Mutations in a nanobody designed against an XRE family transcriptional regulator

A histidine, the only one in the target sequence, lies in a loop at the chosen site on this XRE family transcriptional regulator from Bacillota. The site also includes helical leucines and glutamates and a short run of basic residues. The binder is a 122-residue nanobody. All structures and binding outcomes are computed, and none has been measured.

Target sequence: MKILLKEIRRKKRLTIREVELLTGISRSAVNRIENEMVSPSMDEMEMLAEGLHMGIVDLFDSDVKYANEEND

Starting nanobody: QVQLQESGGGSVQAGGSLTLSCAASGYTYGIHAYGWFRQAPGKENEGVAAILTDGGRTTYADSVKGRFTISRDNAKDTVYLRMNSLKPEDTAIYYCASLLLLADGGVFYYYWGQGTQVTVSS

Predicted starting complex, target first:
């Protein structure tokens, strides 16, 4: 699974501190998540999605994101 | 364009309380969040608190958690920062900001007020 947070943050022109303020996830946790040093919890994924105004499914990529990928 | 006007700043003794107000006027459509920011002399601008317009979730800097409360009156487009247990370290110019997502698909954009001074004496 690939976490897309770093690319998204840079596209939105947000600092890690601004992500912390918008999401409530600590700067150190945001840094670890976007550098793929830890897997975010599903609660953290919801906080990211709400704070960054996006769908939770847009925050990650995976070969098993959907049960039948050949139709997508 | 949105315009933001802060009020409620002043001088208080340490341990005291103040409530800041931020009145939003003009075109407020599409605002994702309101935030309070502060700048102390010789320091960079620091995010203090934010409130999301959809769902009303609030977030706080660690330095103010448990002492400050951000709230919003949706009917009046007014955002408040209630500040309790004030410390000399809280002395700063406090700015209200609104954060919009730009229509071009991903850049957040800020509108800022002019700021209000808060001074906390020991």
């Amino acid at each position: 699974m690939k976490i897309l947070l770093k690319e998204i943050r840079r596209k939105k022109r947000l600092t890690i501190r601004e992500v912390e303020l918008l999401t409530g996830i600590s700067r150190s946790a945001v840094n670890r998540i976007e550098n793929e040093m830890v897997s975010p919890s599903m609660d953290e994924m919801e906080m990211l999605a709400e704070g960054l105004h996006m769908g939770i499914v847009d925050l990650f990529d995976s070969d098993v994101k959907y049960a039948n990928e050949e139709n997508d | 364009q949105v315009q933001l006007q802060e009020s409620g700043g002043g001088s208080v003794q340490a341990g005291g309380s103040l409530t800041l107000s931020c009145a939003a006027s003009g075109y407020t459509y599409g605002i994702h969040a309101y935030g309070w920011f502060r700048q102390a002399p010789g320091k960079e601008n620091e995010g203090v608190a934010a409130i999301l317009t959809d769902g009303g979730r609030t977030t706080y800097a660690d330095s103010v958690k448990g002492r400050f409360t951000i709230s919003r009156d949706n009917a009046k487009d007014t955002v408040y920062l209630r500040m309790n247990s004030l410390k000399p370290e809280d002395t700063a110019i406090y700015y209200c900001a609104s954060l919009l997502l730009l229509a071009d698909g991903g850049v957040f954009y800020y509108y800022w007020g002019q700021g209000t001074q808060v001074t906390v004496s020991s």

Residues are numbered sequentially along each chain, not by an antibody scheme. Each variant is made from, and compared with, the current lead, which is initially the starting nanobody.

R57Y replaces a CDR2 arginine that hydrogen-bonds to the backbone of target L22, T23 and M47, packs against T23 and E50, and forms a salt bridge with E50. The mutation is predicted to diminish binding sharply. No reliable complex emerges, perhaps because a rigid ring fits poorly where the flexible arginine lay.

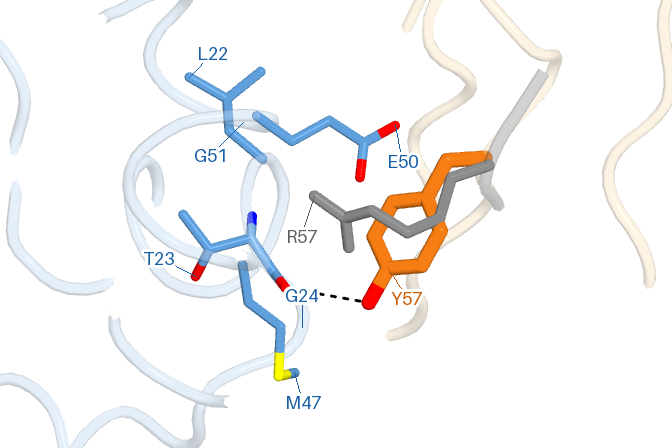
R57Y near target L22, T23, M47 and E50, with the old side chain gray, the new one orange and target residues blue. Here and below, any dashes link polar atoms that lie close in one sampled model; the discussion ignores those that don't recur across predictions.

L52N changes the CDR2 leucine that rests against target E50. This variant is a far poorer predicted binder. Its placement is uncertain, but a small polar amide plausibly packs less well on the glutamate's carbon chain.

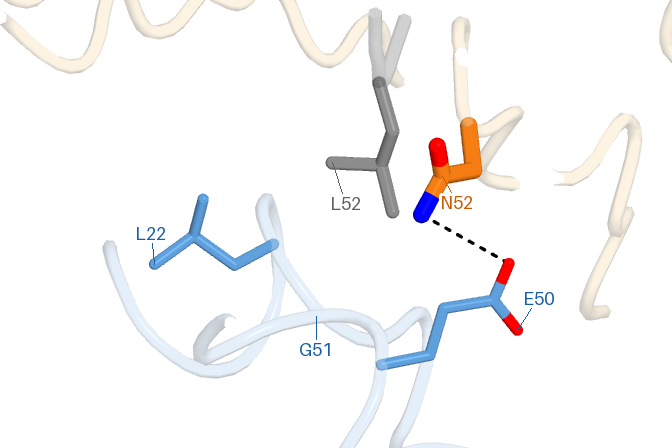
L52N near target E50 and G51.

In CDR3, Y110H alters a tyrosine that both hydrogen-bonds to and packs against target E18. The change is predicted to diminish binding. Histidine keeps both interactions, and binder D62 no longer sits near the like-charged target E20, so the contacts do not explain the decline.

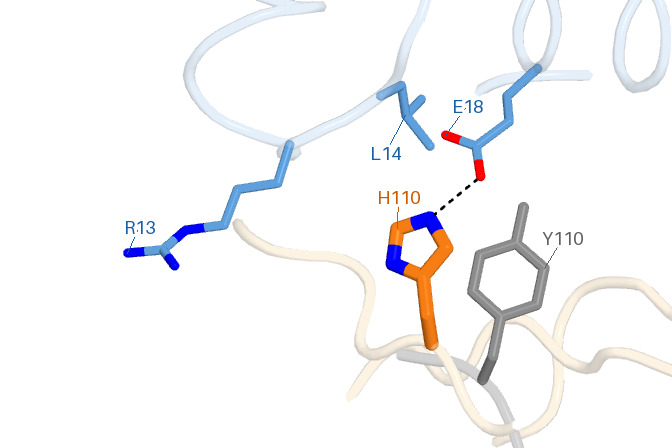
Y110H near target L14 and E18.

F108M replaces a CDR3 phenylalanine that lies against target K12, L14 and L52 and shares a backbone hydrogen bond with K12. The result is a poorer predicted binder. Methionine retains the K12 and L14 contacts but misses target L52, and binder Y110 loses its hydrogen bond to E18, suggesting that the loop has shifted.

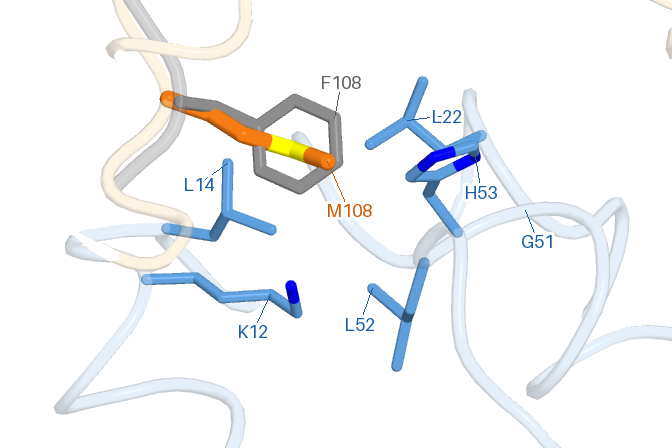
F108M near target K12, L14 and L52.

L99R puts a charge in place of the CDR3 leucine that packs against target L22. It is predicted to diminish binding greatly. The complex cannot be modelled with confidence; burying a charge against a leucine is probably costly.

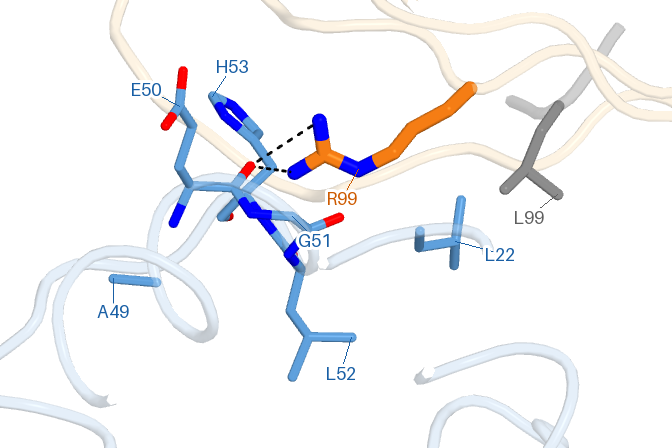
L99R near target L22, G51 and L52.

H32L removes a CDR1 histidine that hydrogen-bonds to the backbone of target G51 and lies against H53. The variant is a much poorer predicted binder, with no dependable binding geometry. A leucine side chain cannot make that hydrogen bond, which may account for the loss.

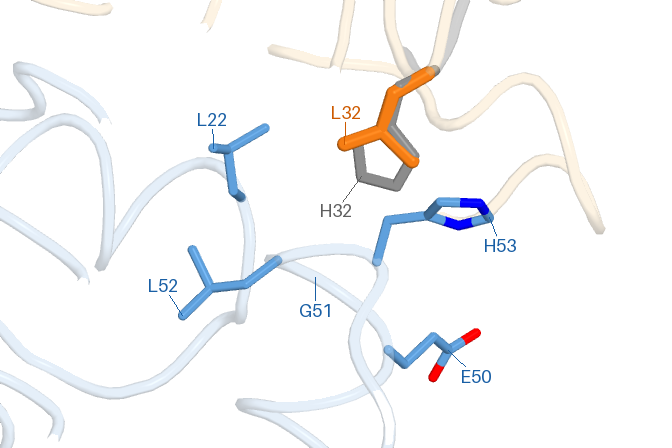
H32L near target G51 and H53.

R57E reverses the charge of the arginine that engages target E50 and the nearby backbone. This mutation is predicted to diminish binding severely. The nanobody finds no clear placement, likely because glutamate would repel E50 and cannot donate hydrogen bonds to backbone carbonyls.

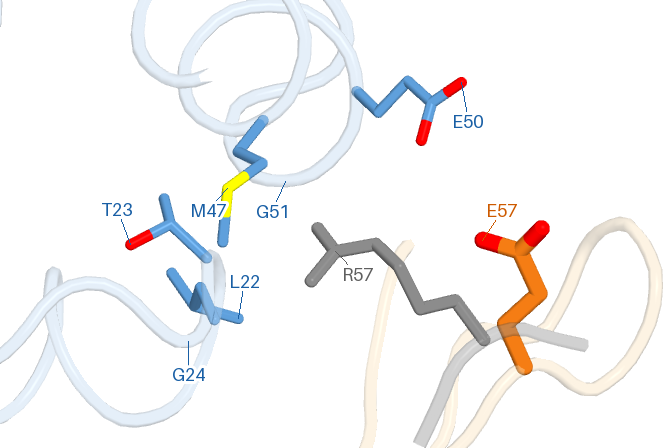
R57E near target T23, M47 and E50.

G55R adds a long, basic side chain at a CDR2 glycine that has no consistent target contact. It is predicted to boost binding, and the variant becomes the current lead. R55 only grazes target E50, so any benefit may come from general attraction to this acidic spot.

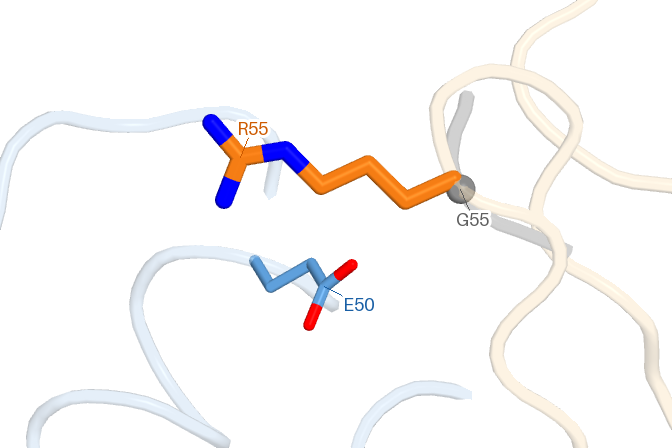
G55R near target E50.

F108W enlarges the phenylalanine, which in the current lead packs against target L14, L22 and L52. The variant is a poorer predicted binder. Tryptophan touches target K12 and L52 but leaves L14 and L22, and binder G106 loses its backbone hydrogen bond to K12. The larger ring seems to sit awkwardly in this space.

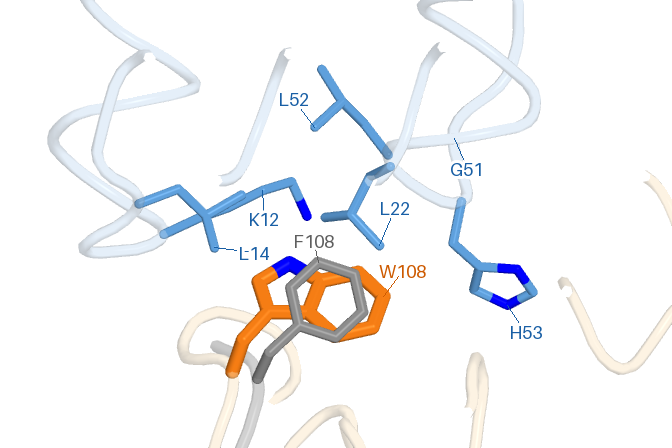
F108W near target K12, L14, L22 and L52.

L52P substitutes proline for the binder leucine lying on target E50. The outcome is a far poorer predicted binder. Proline makes no lasting contact, and binder R57 loses both its hydrogen bond to the T23 backbone and its packing on E50. The leucine probably helps to seat the rest of CDR2.

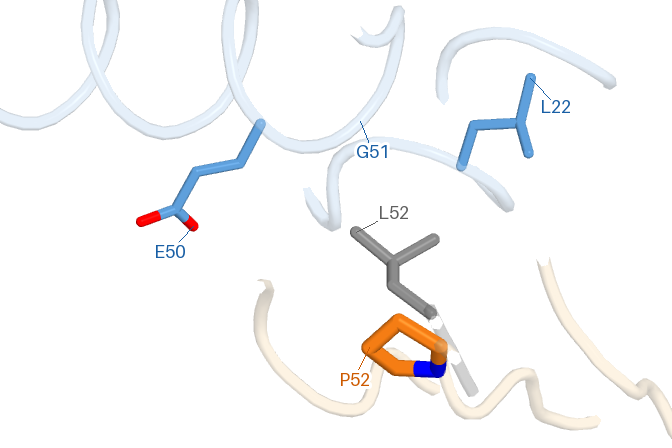
L52P near target L22, E50 and G51.

L101N exchanges the CDR3 leucine that touches target H53 for an amide. Predicted binding is essentially unchanged, and the mutation is not kept. Asparagine still packs against H53 and adds a hydrogen bond to it, which may just offset the cost of stripping water from a polar group.

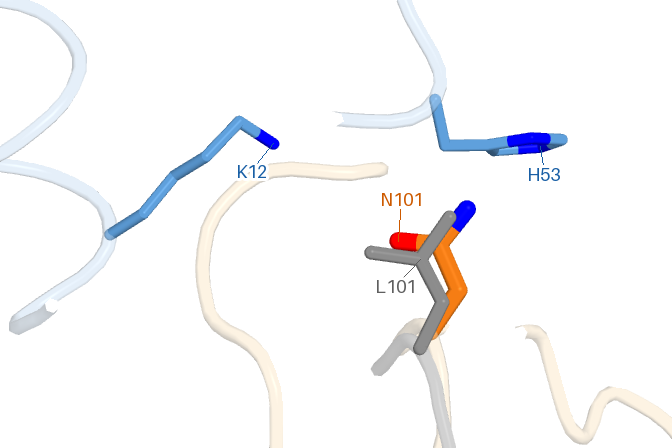
L101N near target K12 and H53.

Y110N shortens the residue whose ring and hydroxyl engage target E18. It is predicted to diminish binding substantially. The hydrogen bond survives but the packing does not. Tyrosine, histidine and asparagine rank in order of size, suggesting that ring surface matters here.

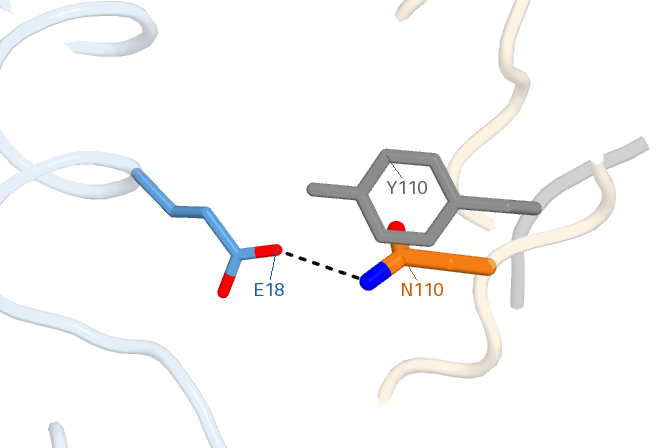
Y110N near target E18.

T59F replaces a CDR2 threonine that hydrogen-bonds to the backbone of target L21 and packs against G24. This variant is a much poorer predicted binder. It yields no trustworthy complex, probably because phenylalanine lacks the hydroxyl and is too bulky for so close an approach to the backbone.

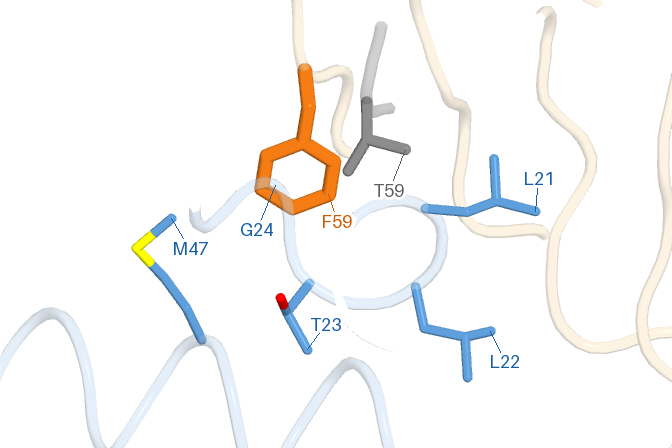
T59F near target L21 and G24.

F108A trims the ring that contacts target L14, L22 and L52 to a methyl group. The mutation is predicted to boost binding and joins G55R in the current lead. Alanine touches L14 and makes a backbone hydrogen bond with K12, while binder G106 loses its own bond to K12. Binder L101 now packs against target K12 and L52, and H32 gains a hydrogen bond to the E50 backbone. Removing the ring apparently lets neighbouring residues settle closer, which the still sizeable methionine and tryptophan may not allow.

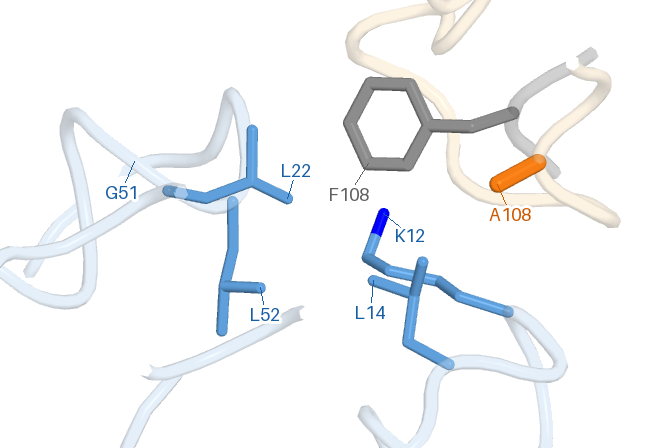
F108A near target K12, L14, L22 and L52.

A108Q lengthens the alanine that sits against target L14 and bonds through its backbone to K12. It is predicted to diminish binding strongly. Glutamine hydrogen-bonds to the backbone of K12 and R13 and packs against R13 and L14, but binder L101 loses its backbone bond to H53 and V107 leaves R13. The new contacts appear to displace the rest of CDR3.

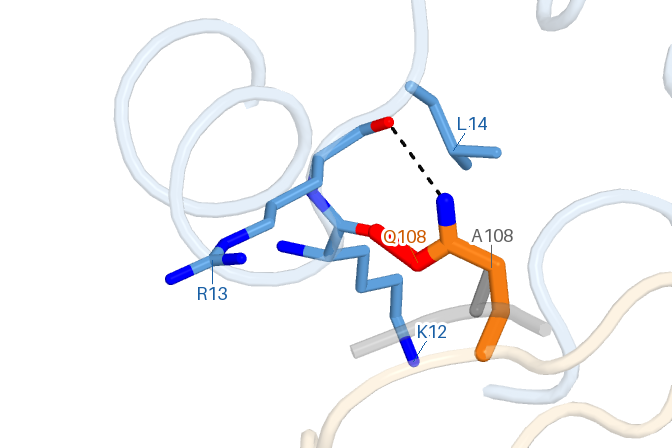
A108Q near target K12, R13 and L14.

L101E charges a leucine that now packs against target K12, L52 and H53 and makes a backbone hydrogen bond to H53. The variant is a far poorer predicted binder. Glutamate forms a salt bridge with K12 and still engages H53, but gives up target L52. Binder H32 and Y110 lose hydrogen bonds to E50 and E18, and A103 stops packing on H53. Neutral asparagine is tolerated in the earlier lead, so the problem may be the charge, or the closer fit that follows F108A.

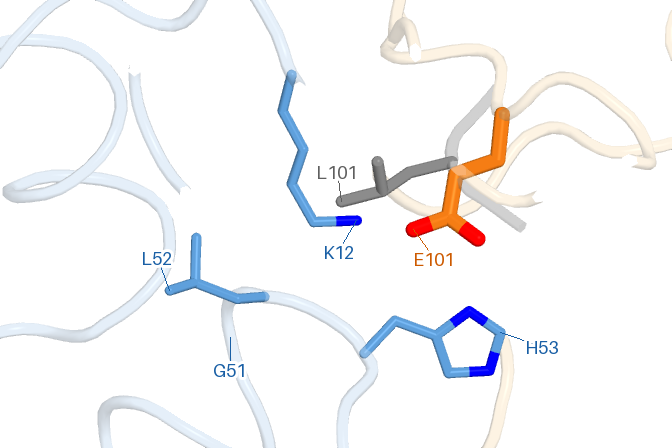
L101E near target K12, L52 and H53.

R57T shortens the arginine, which at this stage hydrogen-bonds to the backbone of target T23 and packs against T23, M47 and E50. Predicted binding holds about level, and the current lead stands. Threonine hydrogen-bonds to and packs against E50, while binder R55 forms a salt bridge with it. R55 may be compensating, a support that the tyrosine and glutamate variants lacked.

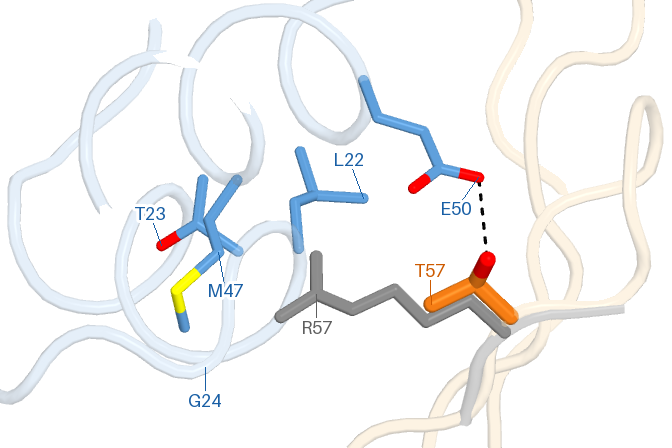
R57T near target T23, M47 and E50.

A33K places lysine at a CDR1 alanine that only brushes target L22. It is predicted to diminish binding drastically. No convincing arrangement is found, presumably because a long, charged side chain has little room beside this leucine.

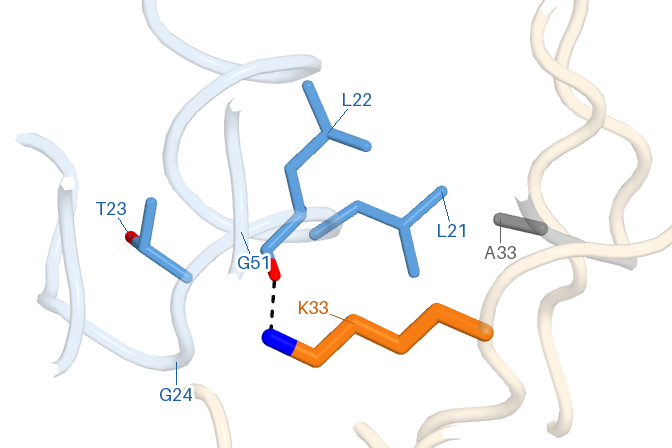
A33K near target L21 and L22.

The best design overall carries G55R and F108A. It is a far better predicted binder than the starting nanobody, and its interface is modelled with confidence.

Final nanobody: QVQLQESGGGSVQAGGSLTLSCAASGYTYGIHAYGWFRQAPGKENEGVAAILTDRGRTTYADSVKGRFTISRDNAKDTVYLRMNSLKPEDTAIYYCASLLLLADGGVAYYYWGQGTQVTVSS

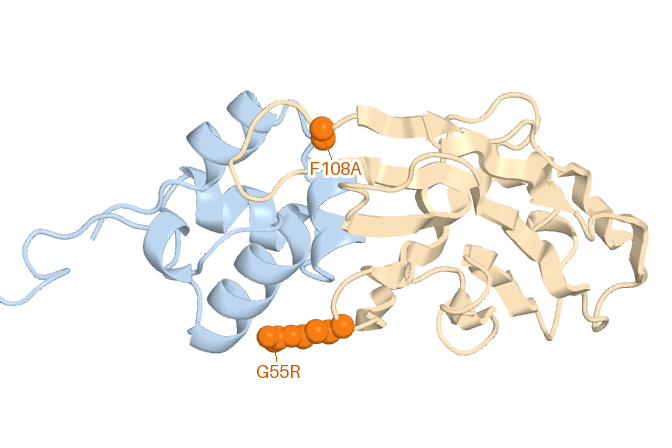
The final complex, with the target pale blue, the binder pale orange and the side chains that differ from the start as orange spheres.

The predictions favor a binder that covers target L21 and L22 with nonpolar residues, here F37, A50 and L99, with a small alanine at 33. Around this patch they favor side chains that hydrogen-bond to the target backbone: H32 to E50 and G51, and a compact T59 to L21. Target E50 is best met by leucine at binder position 52 and positive charge nearby, with arginine at 55 and either arginine or, alongside R55, threonine at 57. In CDR3, the preferred residues are an uncharged one at 101 against target H53, alanine at 108 beside L14, and tyrosine at 110 on E18. The models argue against positive charge next to L22, acids at 57 or 101, bulk at 59 or 108, proline or asparagine at 52, and mutations that gain a polar contact while dislodging their neighbours.